A glutamate on a helix of a bacterial DUF86 domain-containing protein sat at the heart of this site, with the starting nanobody's CDR2 loop gathered around it. Nothing here was tested at the bench: the structures and all effects on binding are a model's predictions.

The target sequence: MPDKDVILSKISRIQRCLRRIKEITNLNPENLDDLLIQDAFILNLQRAVQASIDIAVHIVASEALGLPTSLKDNFRLLFENNIIDENTFKKMQKMAGFRNIAVHDYQSLNIGILKSILTKNLKDLEDFYTIIVHKYDLTSNNI

The starting nanobody: QVQLQESGGGLVQPGGSLRLSCAASGTLDSIDFVGWYRQAPGKERELVASISLLDATAYAESVEGRFTISRDNVKNTLYLQMNSLKPEDTAMYYCRDVFKPSWGQGTQVTVSS

Modelled complex:
Amino acid sequence: MPDKDVILSKISRIQRCLRRIKEITNLNPENLDDLLIQDAFILNLQRAVQASIDIAVHIVASEALGLPTSLKDNFRLLFENNIIDENTFKKMQKMAGFRNIAVHDYQSLNIGILKSILTKNLKDLEDFYTIIVHKYDLTSNNI
Amino acid sequence: QVQLQESGGGLVQPGGSLRLSCAASGTLDSIDFVGWYRQAPGKERELVASISLLDATAYAESVEGRFTISRDNVKNTLYLQMNSLKPEDTAMYYCRDVFKPSWGQGTQVTVSS
Repeated sequence: MPDKDVILSKISRIQRCLRRIKEITNLNPENLDDLLIQDAFILNLQRAVQASIDIAVHIVASEALGLPTSLKDNFRLLFENNIIDENTFKKMQKMAGFRNIAVHDYQSLNIGILKSILTKNLKDLEDFYTIIVHKYDLTSNNI
Repeated sequence: QVQLQESGGGLVQPGGSLRLSCAASGTLDSIDFVGWYRQAPGKERELVASISLLDATAYAESVEGRFTISRDNVKNTLYLQMNSLKPEDTAMYYCRDVFKPSWGQGTQVTVSS
């Protein structure tokens, strides 16, 4: 059984990063033409994706779901063990790919990809943690 | 420090509908993850619907397809539309920031013939 406090802490980080993105960009892709806003967006997005990876790593390890060959492989193990659905797995694997590029090959990022993520894919991070909250009954607490 | 106040409960016949409201004392948009819970007599509280900052929604299996959570940031109000109500939906209903476990007074929903 995974440590619920660890998962909740990582979800809180995802939430903070998404709120900062909303505040900085107003969810308007044209604001990413400002390089200061663009850099702040990438930083917060990368941090939110890393926190999502950390959740997956924690669950895979605590439930002994297998030995991942890479960080994004943890989402495959979640899907194969019926913790997340196929659609969520594919979306999170793409986000892990983005985080890898943002960390290792920053200059290959282009504004079209960033604008697409801002307008279409931020909700994928919320879909992921919402599934985890319900799957592990994280907030069904009594007074 | 946003406080949430539930309203809109009542007595309804099976198959009927109700809309619950949750008025925020501050800015509802400042809450990242908000939900409706219910507690039937002798049962534990359960999360029945939730909505996130970017409008990801989720539902308990027992209410999926019948209940709809929404929010209106202009009116600063969270809603739970409950359709096709069953006697099993009879409970005290609470709205709450999912990550802050303070509870309001709730609003009673009673489904009986």

Numbering runs sequentially along each chain, with no antibody scheme. The glutamate was the target's E126, hydrogen bonded by the nanobody's S52 and the backbone of L53 and L54. Acidic residues in CDR1 faced the target's R19 and K22, while F99 in CDR3 lay against its L8 and I11. A script chose the changes, always applying them to the best design so far.

The first mutant changed D to E at position 29 and S to V at position 52. D29 had a salt bridge to the target's K22 and a backbone hydrogen bond to its R19, while S52 bonded to E126. Predicted binding was sharply reduced. No reliable pose emerged, so there were no new contacts to read. Valine lacks serine's hydroxyl, a plausible cost beside a carboxylate, though the longer acid could also have been responsible.

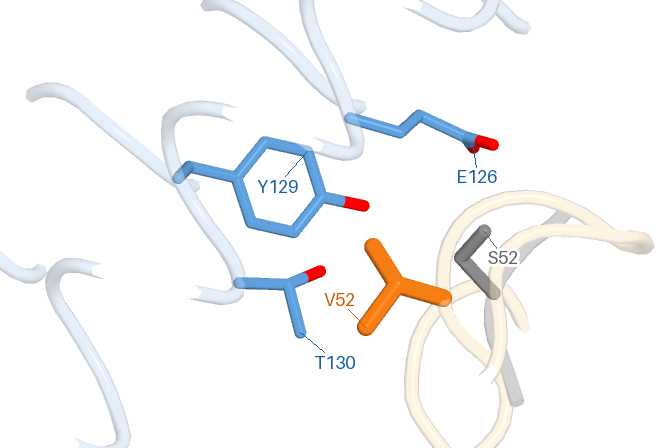
S to V at position 52, overlaid on the earlier pose near E126, Y129 and T130, with the old side chain gray, the new one orange and target residues blue. Each close-up shows one of several predicted models, with close polar atoms joined by dashes; the description keeps to bonds found in a majority of the models.

Next came F to I at position 33 and A to K at position 56. The ring of F33 had rested on the target's Y129, T130 and V133, and A56 on its K123 and E126. This pair reduced predicted binding and left the pose uncertain. Isoleucine may have fitted the ring's place poorly, or lysine may have been crowded beside the helix.

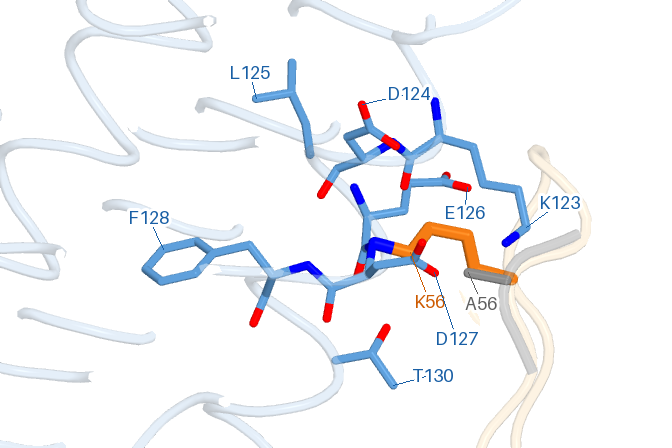
A to K at position 56, overlaid on the earlier pose near target K123, E126 and D127.

Another mutant combined D to N at position 32 with P to T at position 101. D32 had touched the target's Q15 and formed a salt bridge with R19; P101 only grazed its I143. Predicted binding was essentially unchanged. N32 kept the Q15 contact and hydrogen bonded to R19, while T101 brushed the target's S140 and N142. A neutral polar partner for the arginine seemed sufficient, but the changes were not kept.

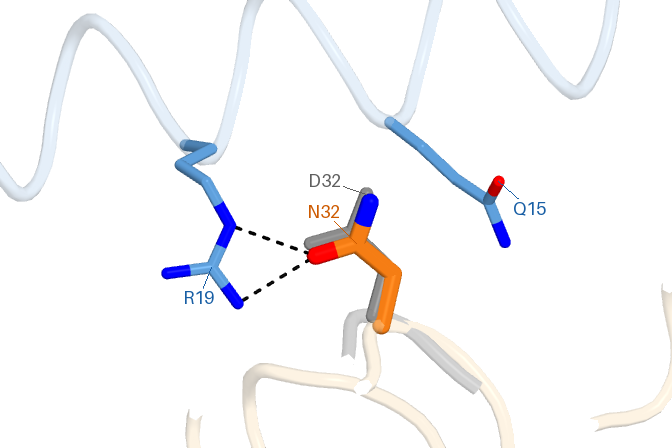
D to N at position 32, with target Q15 and R19.

S to K at position 52 was then paired with F to P at position 99, replacing the serine bonded to E126 and the ring against L8 and I11. Predicted binding was greatly reduced, with no dependable pose. Lysine complements glutamate in charge but may have been too long here, and proline would give up much of the ring's hydrophobic reach.

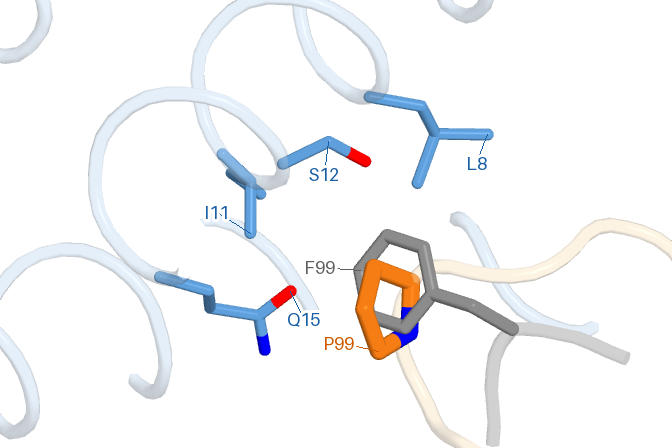
F to P at position 99, with target L8, I11 and Q15.

In CDR2, a mutant changed D to G at position 55 and A to Y at position 58. D55 had only skimmed the target's K123 and E126, and A58 sat against its T130 and H134. Predicted binding improved, and this became the best design so far. G55 made a backbone hydrogen bond to E126 and Y58 leaned on H134, although the S50 bond to H134 and the contacts of A56 with K123 and F99 with I11 were lost. Removing an acid near E126 may have eased repulsion, and tyrosine offered histidine a broad face. Neither was tested alone.

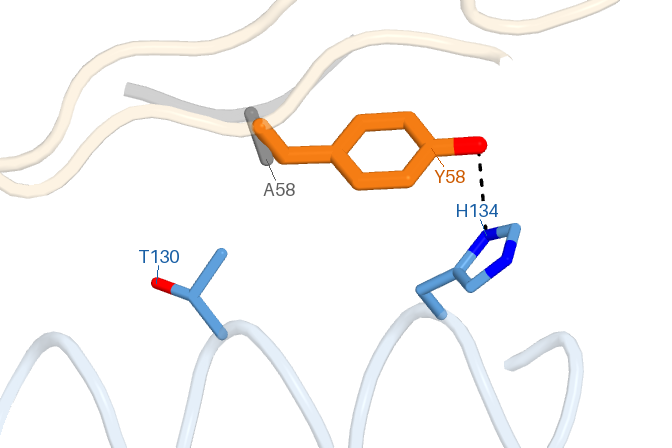
A to Y at position 58, with target T130 and H134.

On that background came D to W at position 29 and L to P at position 54. D29 was the partner of K22 and R19; L54 nestled against the target's L18 and L122 while its backbone bonded to E126. A large reduction in predicted binding followed, and the model could not settle on a pose. Tryptophan cannot form a salt bridge and proline has no backbone NH to donate, so each probably removed something useful.

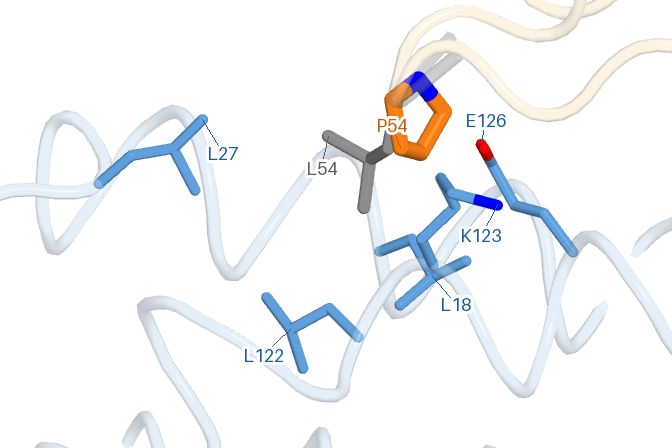
L to P at position 54, overlaid on the earlier pose near target L18, L122 and E126.

The next changes were F to T at position 33 and A to W at position 56. By now F33 touched the target's T130 and V133, and A56 its E126 and D127. Predicted binding was strongly reduced, without a trustworthy pose. Threonine offers little hydrophobic surface, and tryptophan may not have fitted so close to the helix.

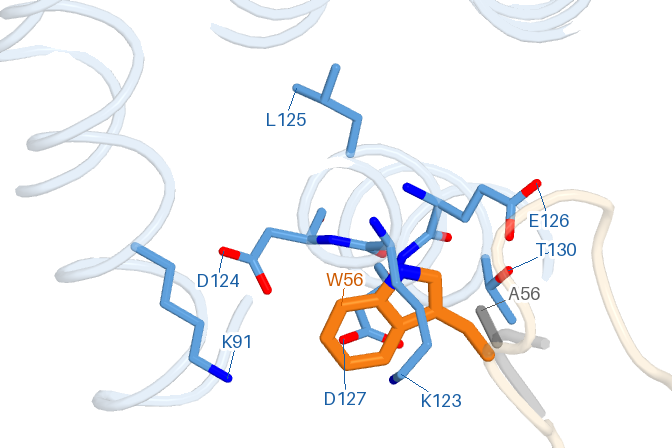
A to W at position 56, overlaid on the earlier pose near target K123, E126 and D127.

L to Q at position 54 arrived with T to Y at position 57. L54 had sat among L18, L122 and E126, whereas T57 scarcely reached the target's T130. The pair greatly reduced predicted binding and gave no clear pose. A polar amide among the target's leucines is one likely cause, though the tyrosine cannot be cleared.

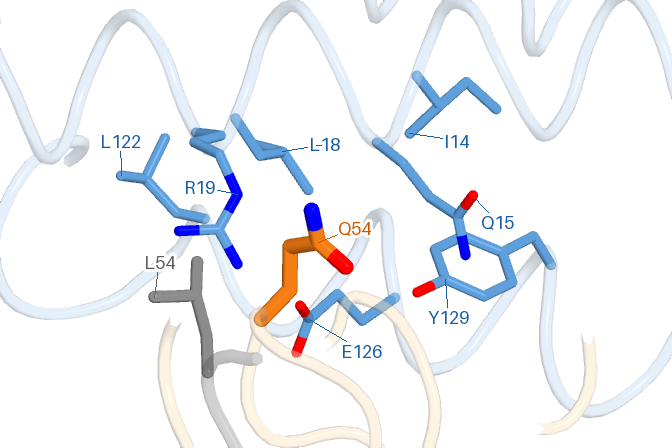
L to Q at position 54, overlaid on the earlier pose near target L18, L122 and E126.

One mutant changed G to R at position 55 and Y to E at position 58, where glycine's backbone had bonded to E126 and tyrosine had covered H134. Predicted binding was much reduced, and the pose was unresolved. The loop may have needed glycine's flexibility, or glutamate may have been a poor substitute for the ring.

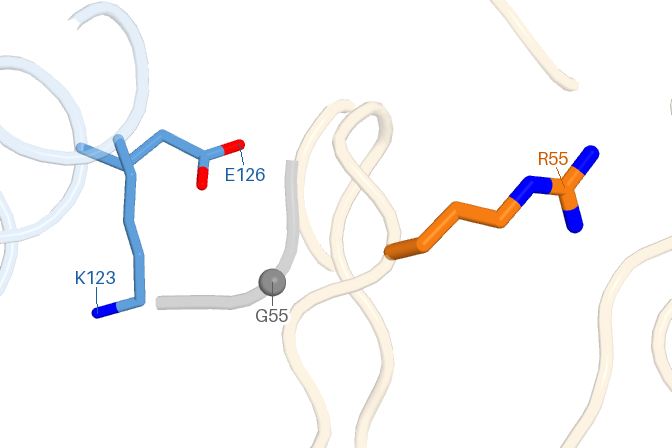
G to R at position 55, with target K123 and E126.

F to Y at position 33 and L to I at position 54 followed, altering the residues against T130 and V133 and against L18, L122 and E126. Conservative as they looked, they sharply reduced predicted binding. With no credible pose, one can only suspect that an added hydroxyl or a branch next to the backbone disturbed a close fit.

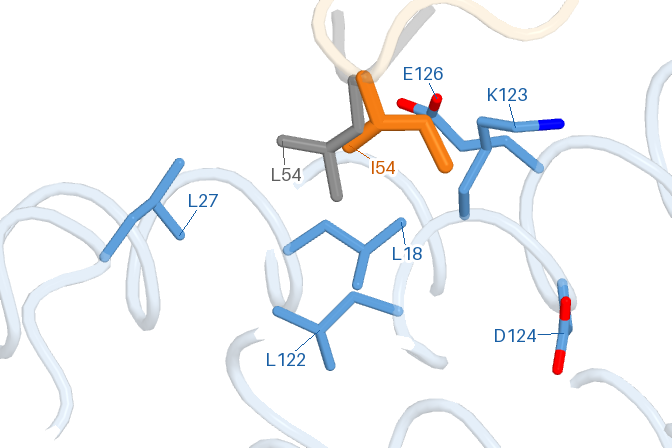
L to I at position 54, overlaid on the earlier pose near target L18, L122 and E126.

Then came S to R at position 50 and F to W at position 99. S50 had no consistent target contact at this stage, and F99 touched L8. Predicted binding was heavily reduced, with the nanobody's placement in doubt. Both replacements were larger, so crowding is a reasonable guess.

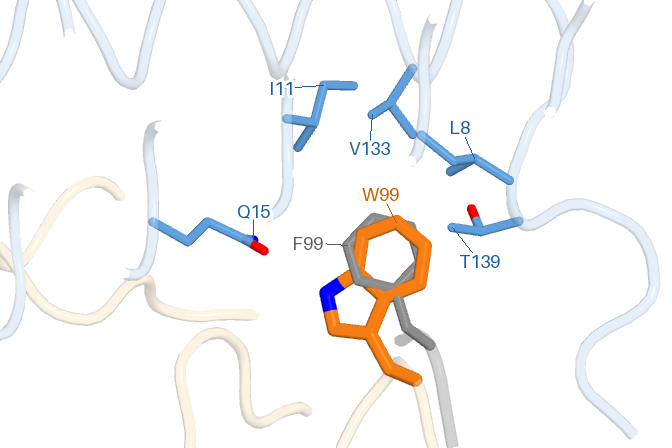
F to W at position 99, with target L8, I11 and V133.

Another pair was L to I at position 53 and A to G at position 56. L53 lay along the target's R19 and K22, its backbone bonded to E126, and A56 touched E126 and D127. Here predicted binding was greatly reduced and no firm pose appeared. Isoleucine's early branch may have disturbed that backbone bond, though this mutant could not separate the two changes.

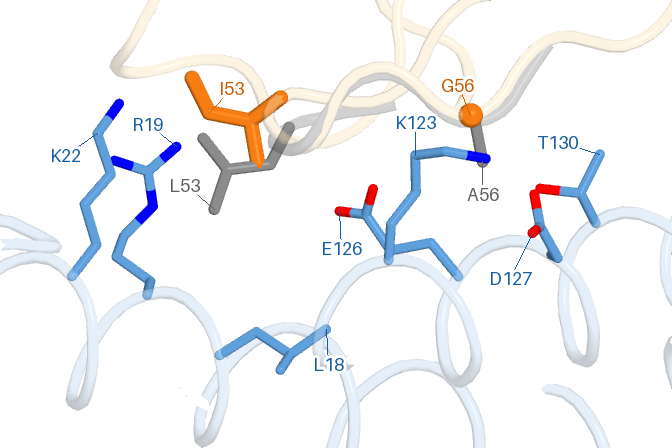
L to I at position 53 and A to G at position 56, overlaid on the earlier pose near target R19, K22, E126 and D127.

D to I at position 32 was combined with L to F at position 54, replacing the acid by Q15 and R19 and the leucine by L18, L122 and E126. Predicted binding was reduced. F54 kept the old contacts and also reached the target's L27 and K123, while I32 touched Q15 and R19 without a salt bridge. D29 gained contact with K22 and the framework's L47 with T139, but R19 lost its bond to D29 and its contact with L53. The weaker hold on R19 may have outweighed the gains.

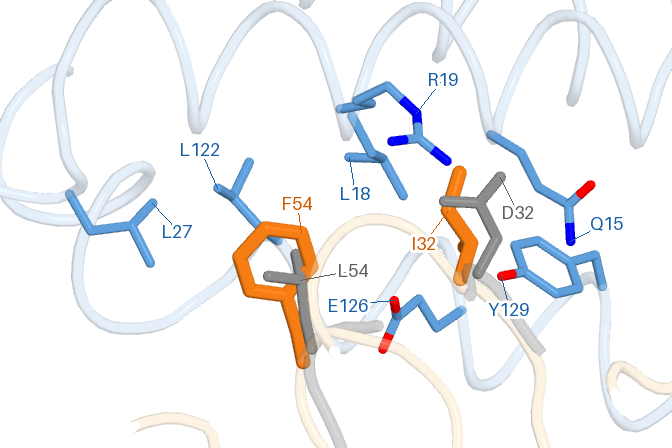
L to F at position 54 and D to I at position 32, with target Q15, L18, R19, L27 and L122.

The following mutant changed L to D at position 53, beside R19, K22 and E126, and F to V at position 99, beside L8. The result was a steep reduction in predicted binding and no reliable pose. Despite the basic neighbors, aspartate may have been repelled by E126, and valine may have been too short to reach L8.

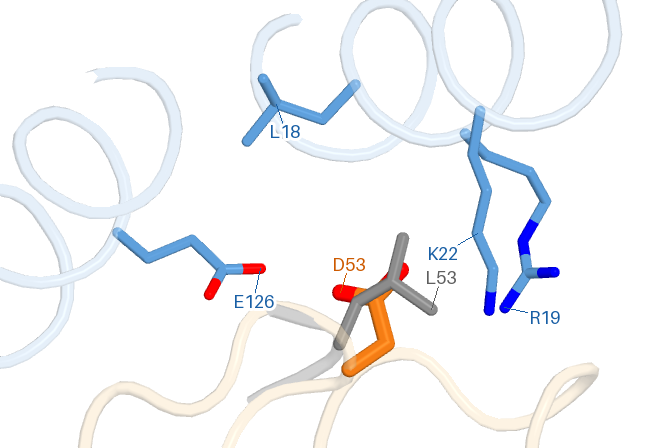
L to D at position 53, overlaid on the earlier pose near target R19, K22 and E126.

F to L at position 33 came with A to G at position 56. F33 had been resting on T130 and V133, and A56 on E126 and D127. Predicted binding was greatly improved, making this the best design so far. L33 touched T130, and G56 only brushed K123 and D127. S50 regained its bond to H134, L54 reached K123 and Y58 reached T130, while the G55 bond to E126 and a side-on contact of V98 with T139 dropped out. Smaller side chains may have let the loops settle differently against the helix. Since G56 had also appeared in a much weaker mutant, its effect seems to depend on the accompanying changes.

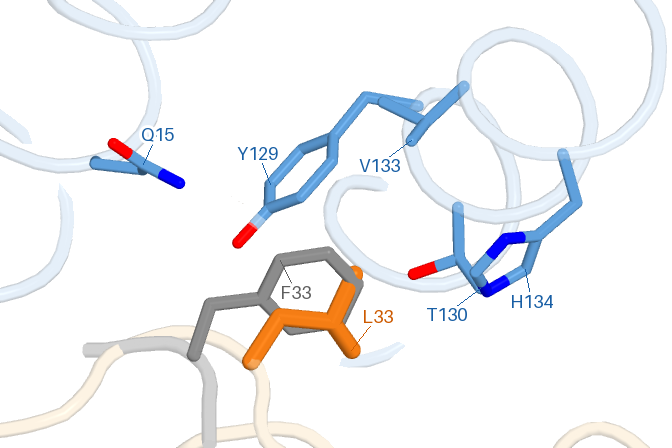
F to L at position 33, with target Y129, T130 and V133.

From there, a mutant changed L to F at position 53 and G to S at position 56. L53 had touched R19 and bonded to E126 through its backbone; G56 made only glancing contacts. Predicted binding stayed about the same. F53 kept those interactions and added K22, while S56 touched E126 and hydrogen bonded to D127. L33 lost T130 and F99 lost Y129, perhaps cancelling the gains, and the changes were not kept.

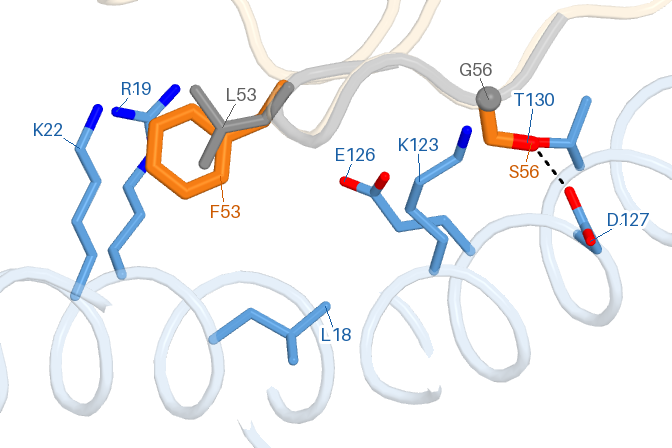
L to F at position 53 and G to S at position 56, with target R19, K22, E126 and D127.

The best design overall carried F to L at position 33, D to G at position 55, A to G at position 56 and A to Y at position 58. Its modelled interface was confident, and predicted binding was greatly improved over the start.

Its sequence: QVQLQESGGGLVQPGGSLRLSCAASGTLDSIDLVGWYRQAPGKERELVASISLLGGTYYAESVEGRFTISRDNVKNTLYLQMNSLKPEDTAMYYCRDVFKPSWGQGTQVTVSS

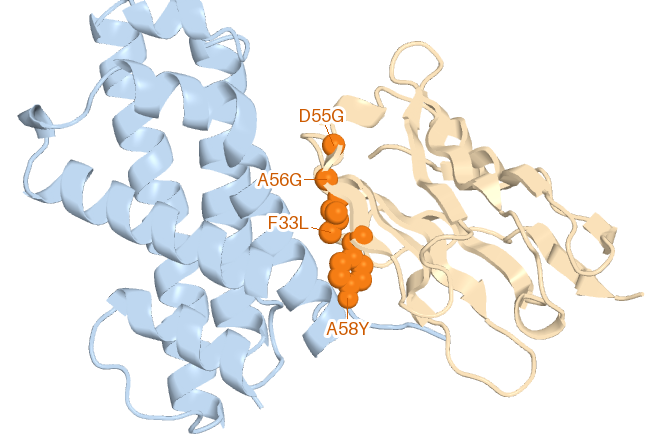
The final complex, with the target pale blue, the nanobody pale orange and side chains that differ from the start as orange spheres.

For this target, the predictions favor a CDR2 that surrounds E126 with hydrogen bonds, from a serine at 52 and the backbone at 53 and 54. They favor leucine at 54, leucine or perhaps phenylalanine at 53, glycine at 55 and a small residue at 56. The target's R19 and K22 suit aspartates at nanobody positions 29 and 32, with asparagine apparently tolerated at 32. Its T130 and H134 suit leucine at 33, serine at 50 and tyrosine at 58, while phenylalanine at 99 covers the hydrophobic patch around L8, I11, Y129 and V133.

Because changes came in pairs, the warnings are tentative. The predictions lean against bulk at 50, 52 and 56, isoleucine at 33, 53 or 54, acids close to E126, proline or a polar side chain at 54, and losing the polar partners of R19 and K22.